# Nanobody variants against a Clostridium ATP synthase epsilon chain

The target was the epsilon chain of ATP synthase from Clostridium, a small subunit of the enzyme's central stalk.

Target sequence: MNKFKLIVTTPERVLISGEVSRVLCKNAVGEFEILAGHQPYLTATVPTVTRIDDENGESKYLFTSTGLMKVQNNEVTFCVNSAEWPEEIDEARAMNAKQRAEERLKNKTDELDEKRAKLALARAMSRLKLKEM

The binder was a nanobody with the starting sequence: QVQLQESGGGLVQPGGSLRLSCAASGTITLSPLSGWYRQAPGKERELVASIFFVPITAYAESVEGRFTISRDNVKNTLYLQMNSLKPEDTAMYYCRDFELTSWGQGTQVTVSS

Co-folded model of the target and the binder:
């Protein structure tokens, strides 16, 4: 199995540091995939459920928020505001965050508030999706 | 209407330097994740430099070592220092805050002999 080094971090901790065979993630254009030997690439990411296949091809999933991914020299560095494994997600809190974001969108006061509410909604929905998987 | 205003572009010889600036208009504070994109004629926009909560920066391979991104939180301004400019750096340059939905006018950088 062709492999590359993946490092996933937040300001507080390192969630992944090791060899993997695939990363599936999302940016403003859509879903994208990194495999071994990928050309140099730099992108900002959006909230999503990130899929990581380990060196044996087994899939793991985590929530990743807004972040930055750099691919170079068969190494991927992925820095995010927050990231959570499924067991770390408080489903009730994520549901409450979803409801708050939906209410903000109904009662939006300006364009910036709407955009921030949409981002908060994306985070909450991604967390909930991960729990359902 | 929230807009980012890019400035500092121009015509420069190969090997030259330019400093781009990006100021937010109105009451907008730039988010922790912001960066500079560029778009050459006939090509897609590409992220060339980014800054992510202090002190993380990242650069596209094609500009690493030559470009430096920085941020002045007091002035709410993002900068891109471009040194050792090459003809392939010729492009329209845009700054972006991830929370914004639209692109500004950009600032043209032209590197020619």
């Amino acid at each position: 199995m062709n492999k590359f080094k993946l490092i996933v971090t937040t300001p507080e901790r390192v969630l992944i540091s090791g060899e993997v065979s695939r990363v599936l993630c999302k940016n403003a254009v859509g879903e994208f995939e990194i495999l071994a030997g990928h050309q140099p690439y730099l992108t900002a990411t959006v909230p999503t459920v990130t899929r990581i296949d380990d060196e044996n091809g087994e899939s793991k999933y985590l929530f990743t928020s807004t972040g930055l991914m750099k691919v170079q020299n068969n190494e991927v560095t992925f820095c995010v505001n927050s990231a959570e494994w499924p067991e770390e997600i408080d489903e009730a809190r994520a549901m409450n965050a979803k409801q708050r974001a939906e209410e903000r969108l109904k009662n939006k006061t300006d364009e910036l508030d709407e955009k921030r509410a949409k981002l908060a909604l994306a985070r909450a929905m991604s967390r909930l999706k991960l729990k359902e998987m | 209407q929230v807009q980012l205003q890019e400035s500092g572009g121009g015509l420069v010889q190969p090997g030259g330097s330019l400093r781009l600036s990006c100021a937010a208009s109105g009451t907008i504070t730039l988010s922790p994740l912001s960066g500079w994109y560029r778009q050459a004629p006939g090509k897609e926009r590409e992220l060339v430099a980014s800054i992510f909560f202090v002190p993380i920066t990242a650069y596209a391979e094609s500009v690493e070592g030559r470009f430096t991104i920085s941020r002045d939180n007091v002035k709410n301004t993002l900068y891109l220092q471009m040194n050792s400019l090459k003809p392939e750096d010729t492009a329209m340059y845009y700054c972006r805050d991830f929370e914004l939905t639209s692109w500004g006018q950009g600032t043209q950088v032209t590197v020619s002999s």

The site centred on target strands bearing Leu42, Ala44, Leu68, Lys70 and Cys79, bordered by loop residues such as Pro11, Thr66 and Asn81 and by helical residues from Leu112 to Leu119. Residues are numbered sequentially along each chain, without an antibody numbering scheme. All structures and binding effects described here were computed rather than measured. Each variant was made from, and compared with, the incumbent, meaning the best design up to that point.

## 1. F98I

F98I, in CDR3, was predicted to impair binding. The binder's Phe98 had only grazed target Thr66, whereas the smaller, branched isoleucine packed against target Ala44. Elsewhere, binder Phe53 reached target Thr10, while binder Leu47 lost target Thr43. This exchange of contacts did not clearly explain the result. The starting design remained the incumbent.

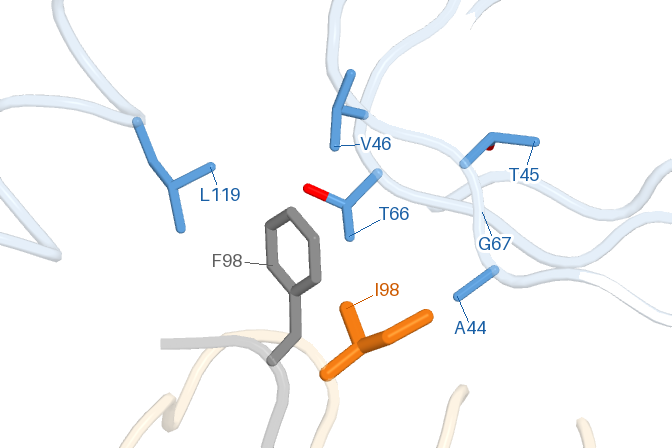
F98I near target Ala44, Thr66 and Leu119, with the old side chain in gray, the new one in orange and target residues in blue. The close-ups each come from a single predicted structure, whose polar contacts are dashed; only those that persist from model to model count as bonds in the text.

## 2. L33V

L33V, in CDR1, left predicted binding about the same. Leucine had packed against target Thr66, while the shorter valine merely brushed target Leu68 and Asn81. The Thr66 contact therefore seemed dispensable, but the edit offered no advantage and was not kept.

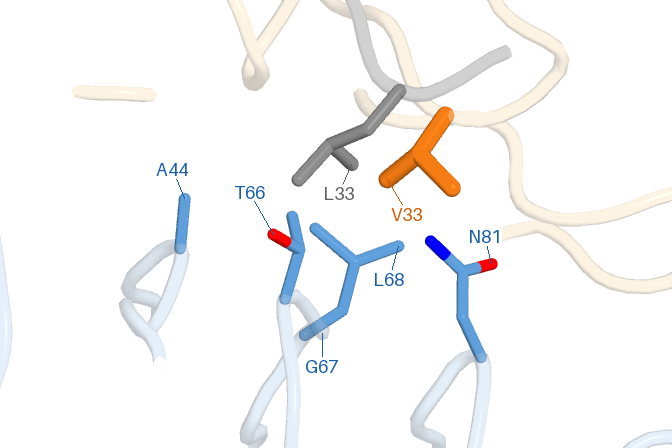
L33V beside target Thr66, Leu68 and Asn81.

## 3. I56K and F98I

I56K in CDR2, combined with F98I, was predicted to be severely damaging. The binder's Ile56 and Phe98 had lightly touched target Cys79 and Thr66, respectively, and the variant could not be placed reliably on the target. Since F98I alone had cost less, a charged lysine near the largely nonpolar strands may have added to the harm, although I56K was never tested separately. Both edits were discarded.

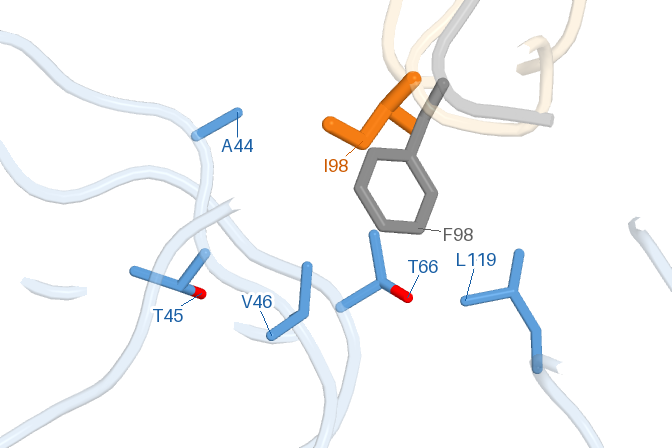
F98I with target Ala44, Val46, Thr66 and Leu119.

## 4. A58F

With A58F in CDR2, the nanobody was predicted to bind worse. Alanine had scarcely reached target Leu42, Leu68 and Lys70, whereas phenylalanine packed against Leu68, Lys70, Thr77 and Cys79.

However, the binder shifted. Its Pro32, Leu33 and Phe52 gained contacts with target Pro11, Leu68 and Thr10, respectively, while its Ile28, Leu33 and Leu47 lost target Leu112, Thr66 and Thr43. The rigid ring may have been too bulky to fit without displacing the rest of the interface. The edit was dropped.

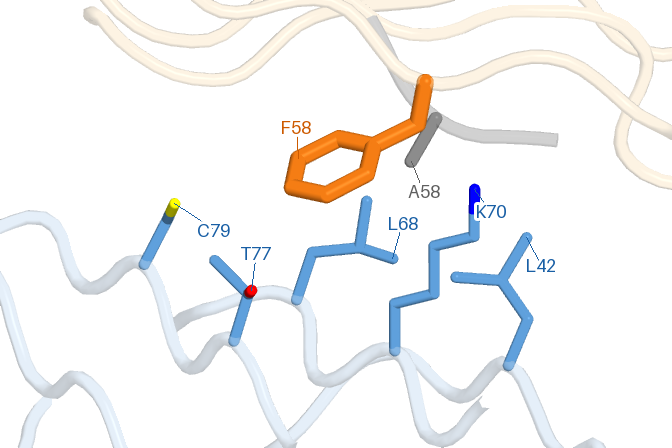
A58F among target Leu42, Leu68, Lys70, Thr77 and Cys79.

## 5. F52V and E99M

Pairing F52V in CDR2 with E99M in CDR3 produced a large predicted loss. The binder's Phe52 had lain against target Cys79, Val80 and Asn81, while its Glu99 had only skimmed target Leu119. No dependable binding geometry emerged for the variant. Removal of the well-packed ring was the likelier cause, though the edits were not separated, and neither was retained.

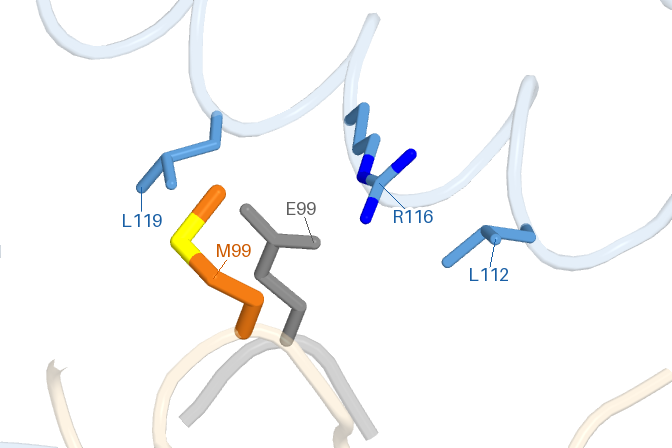
E99M near target Leu112, Arg116 and Leu119, with the variant laid onto the earlier design's pose.

## 6. S50N

S50N, in CDR2, was predicted to diminish binding sharply. The binder's small Ser50 had rested against target Leu68, and with asparagine the placement of the whole nanobody became uncertain. A plausible reading was that this spot had little spare room, and that the neighbouring leucine could not satisfy an amide's need for hydrogen bonds. Serine was kept.

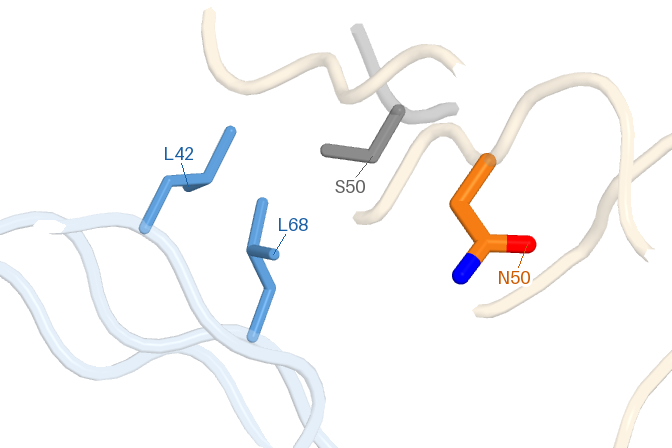
S50N beside target Leu42 and Leu68.

## 7. S50D and F98W

The variant carrying S50D and F98W was predicted to bind far worse. It gave no credible complex to compare with the incumbent, in which binder Ser50 met target Leu68 and binder Phe98 grazed target Thr66. Burying a carboxylate against leucine is generally costly, but the bulky tryptophan could also have contributed. The incumbent stood.

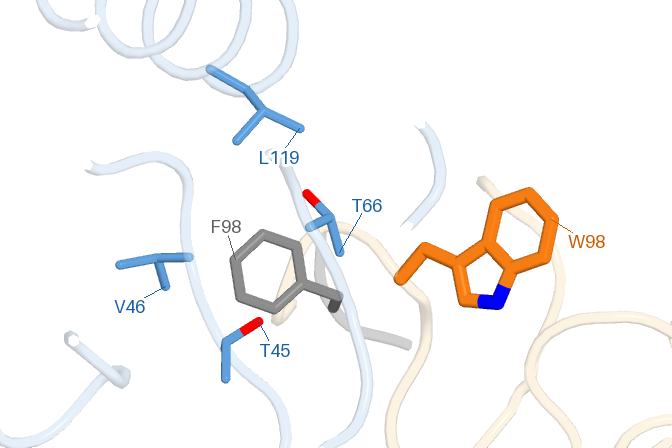
F98W near target Thr45, Val46, Thr66 and Leu119, with the variant laid onto the earlier design's pose.

## 8. A58L

A58L was predicted to improve binding. Where alanine had made only glancing contact, leucine packed against target Leu42, Leu68 and Lys70, whose long side chain is nonpolar below its charged tip. The binder's Leu33 and Phe98 also settled against target Leu68.

Leucine apparently filled space that alanine had left empty, without the displacement seen with phenylalanine. This variant became the incumbent.

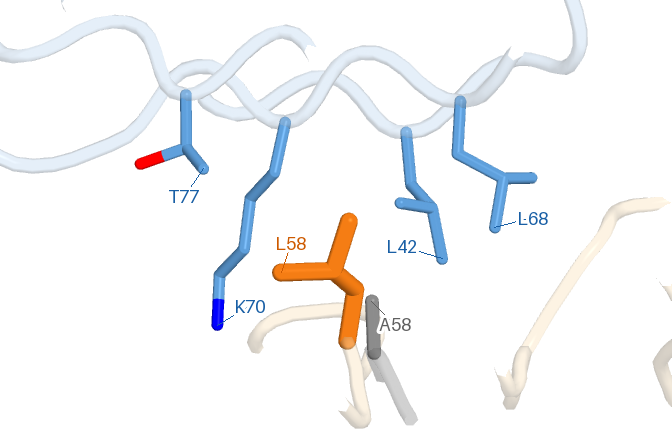
A58L among target Leu42, Leu68, Lys70 and Thr77.

## 9. S50D and T101I

S50D together with the CDR3 edit T101I was predicted to impair binding severely. Binder residue 50 still lay against target Leu68, and residue 101 still packed against target Lys115. The binder's Phe98 moved from target Leu68 to Thr66, and its Glu99 lost target Leu119.

The edited positions had kept their partners, so the penalty may have come from placing a charge against a hydrophobic surface, although a role for T101I could not be excluded. Neither edit was carried forward.

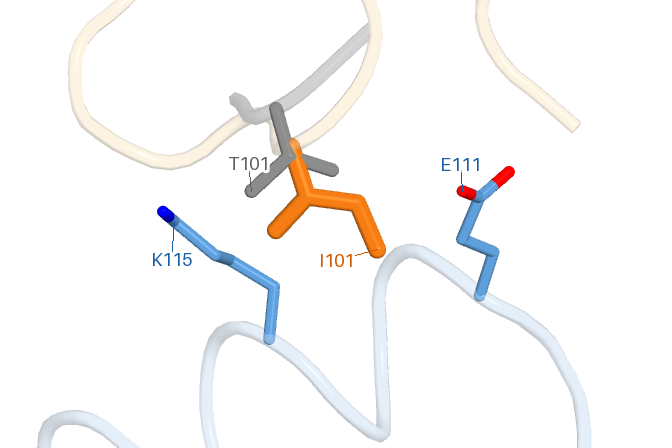
T101I beside target Glu111 and Lys115.

## 10. F52H

A large predicted loss followed F52H. In the incumbent, phenylalanine spanned target Leu68, Cys79, Val80 and Asn81. Histidine kept only Cys79 of these and reached target Pro11, as did the binder's Val54. The smaller, more polar ring seemed a poor substitute on this largely hydrophobic patch, and Phe52 stayed.

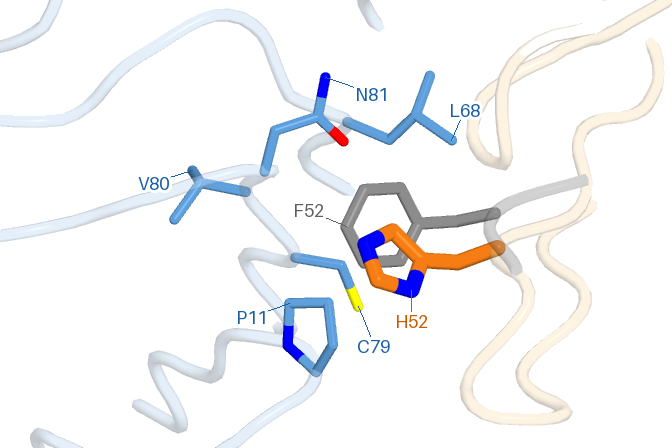
F52H with target Pro11, Leu68, Cys79, Val80 and Asn81.

## 11. P32N and L33V

The adjacent CDR1 edits P32N and L33V were predicted to boost binding. The binder's Pro32 had made no consistent contact, whereas asparagine lightly touched target Asn81. Valine preserved the packing of Leu33 against target Leu68 but gave up target Thr66, which gained a hydrogen bond to binder Glu99.

Replacing proline may have let the loop relax. However, L33V had been neutral only before Leu58 was present, and P32N was never tested alone, so the predicted gain belonged to the pair. Both joined Leu58 in the new incumbent.

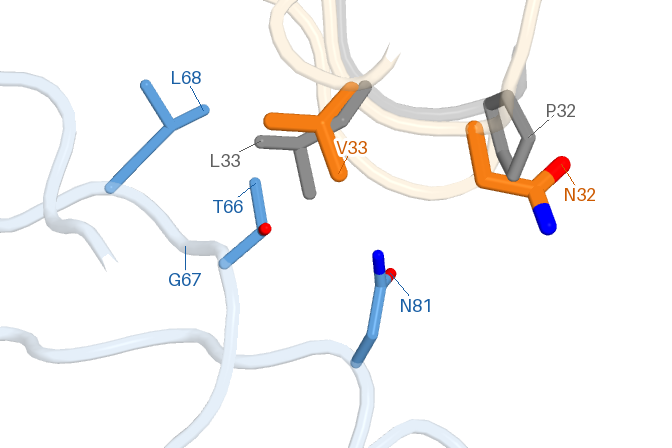
P32N and L33V near target Thr66, Leu68 and Asn81.

## 12. S50F and F52Y

S50F with F52Y was predicted to be highly damaging. The binder's Ser50 had contacted target Leu68, and its Phe52 had covered target Pro11, Cys79, Val80 and Asn81. The variant had no well-defined position on the target. A ring at position 50 may have crowded the interface, and the tyrosine hydroxyl may have lacked room or a partner. Both edits were set aside.

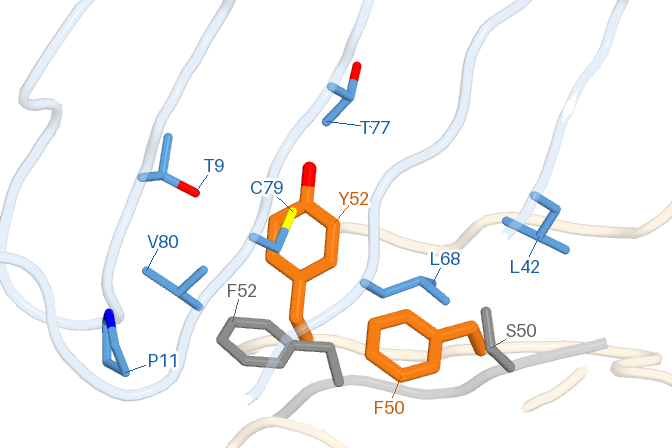
S50F and F52Y with target Pro11, Leu42, Leu68, Cys79 and Val80.

## 13. S50N and F52V

With S50N and F52V, the nanobody was predicted to bind much worse. No trustworthy complex was obtained, leaving nothing to replace the packing of binder Ser50 on target Leu68 or of binder Phe52 around target Cys79. S50N alone had already caused such a collapse, so this variant revealed little about valine. The incumbent was unchanged.

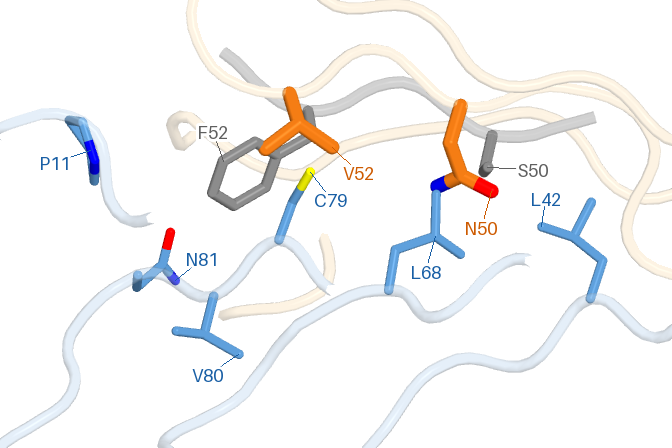
S50N and F52V with target Pro11, Leu42, Leu68, Cys79, Val80 and Asn81.

## 14. F52L and L58Y

F52L combined with L58Y was predicted to diminish binding greatly. Leucine at position 52 held target Cys79 and Val80 but lost Pro11 and Asn81. Tyrosine at position 58 extended beyond target Leu42 and Lys70 to Leu68, Thr77 and Cys79. Binder Val33 and Ile56 gained target Thr66 and Cys79, respectively, while binder Glu61 lost target Pro40.

As with A58F, broader aromatic contact accompanied a poorer prediction, though reduced coverage at position 52 could equally have been responsible. The pair was rejected.

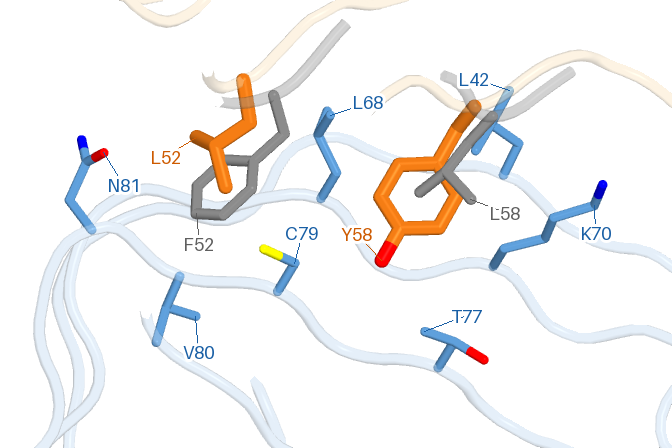
F52L and L58Y among target Leu42, Leu68, Lys70, Thr77, Cys79, Val80 and Asn81.

## 15. F98I and T101D

F98I with T101D was predicted to be advantageous. Isoleucine retained the packing of Phe98 against target Ala44 but released target Leu68. Threonine had barely reached target Lys115, whereas the aspartate variant formed a backbone hydrogen bond with it. Binder Glu64 gained a hydrogen bond to target Gln72, and binder Glu99 lost its hydrogen bond and packing with target Thr66.

A negative charge near lysine may have helped, although no salt bridge appeared there. F98I alone had been a predicted loss in the starting design, but the background had since changed, so neither edit could be credited separately. Both were kept.

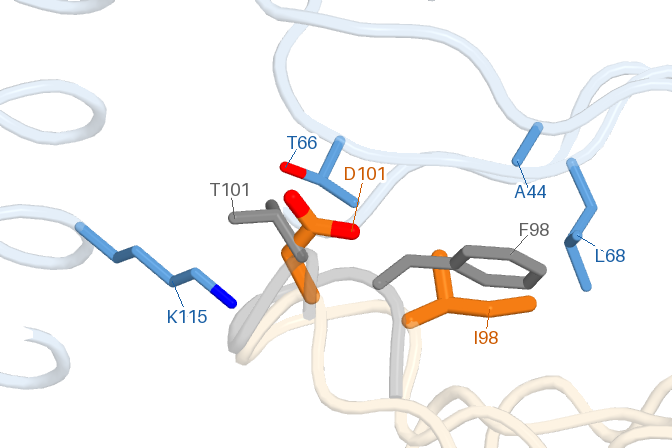
F98I and T101D with target Ala44, Thr66, Leu68 and Lys115.

## What the target wanted from a binder

The best design overall carried P32N, L33V, A58L, F98I and T101D. It was predicted to bind far better than the starting nanobody, with a confidently modelled interface.

Final sequence: QVQLQESGGGLVQPGGSLRLSCAASGTITLSNVSGWYRQAPGKERELVASIFFVPITLYAESVEGRFTISRDNVKNTLYLQMNSLKPEDTAMYYCRDIELDSWGQGTQVTVSS

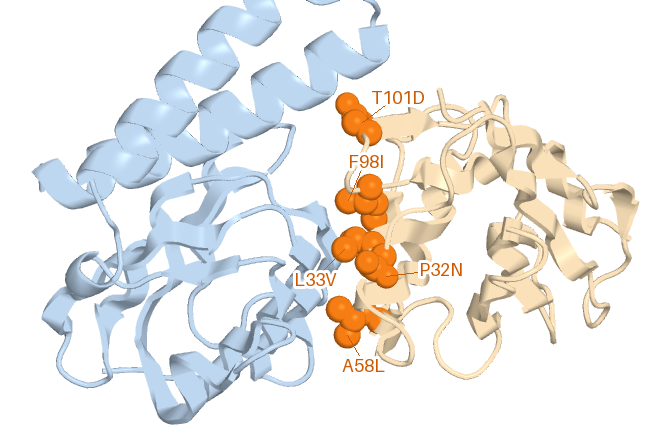
The whole final complex, with the target in pale blue, the binder in pale orange and the side chains that differ from the start as orange spheres.

The predictions favoured a closely fitted, mostly hydrophobic centre built on CDR2. This meant a small serine at binder position 50 against target Leu68, phenylalanine at 52 across target Pro11 and Cys79 to Asn81, and a medium-sized aliphatic leucine at 58 against target Leu42, Leu68 and Lys70. Binder Val33, Leu47, Phe53, Ile98 and Leu100 extended the packing to target Leu68, Leu42, Pro11, Ala44 and Leu112, respectively.

Polar contacts completed the modelled interface. Target Lys70 formed a salt bridge with binder Glu64 and a backbone hydrogen bond with binder Tyr59, while binder Glu64, Glu99 and Asp101 hydrogen-bonded to target Gln72, Asn81 and Lys115, respectively. The CDR1 and CDR3 changes were supported only as pairs.

The predictions argued against larger or charged residues at binder position 50, replacements for Phe52, aromatic rings at 58 and, less certainly, lysine at 56. They favoured filling the available space without disturbing the surrounding fit.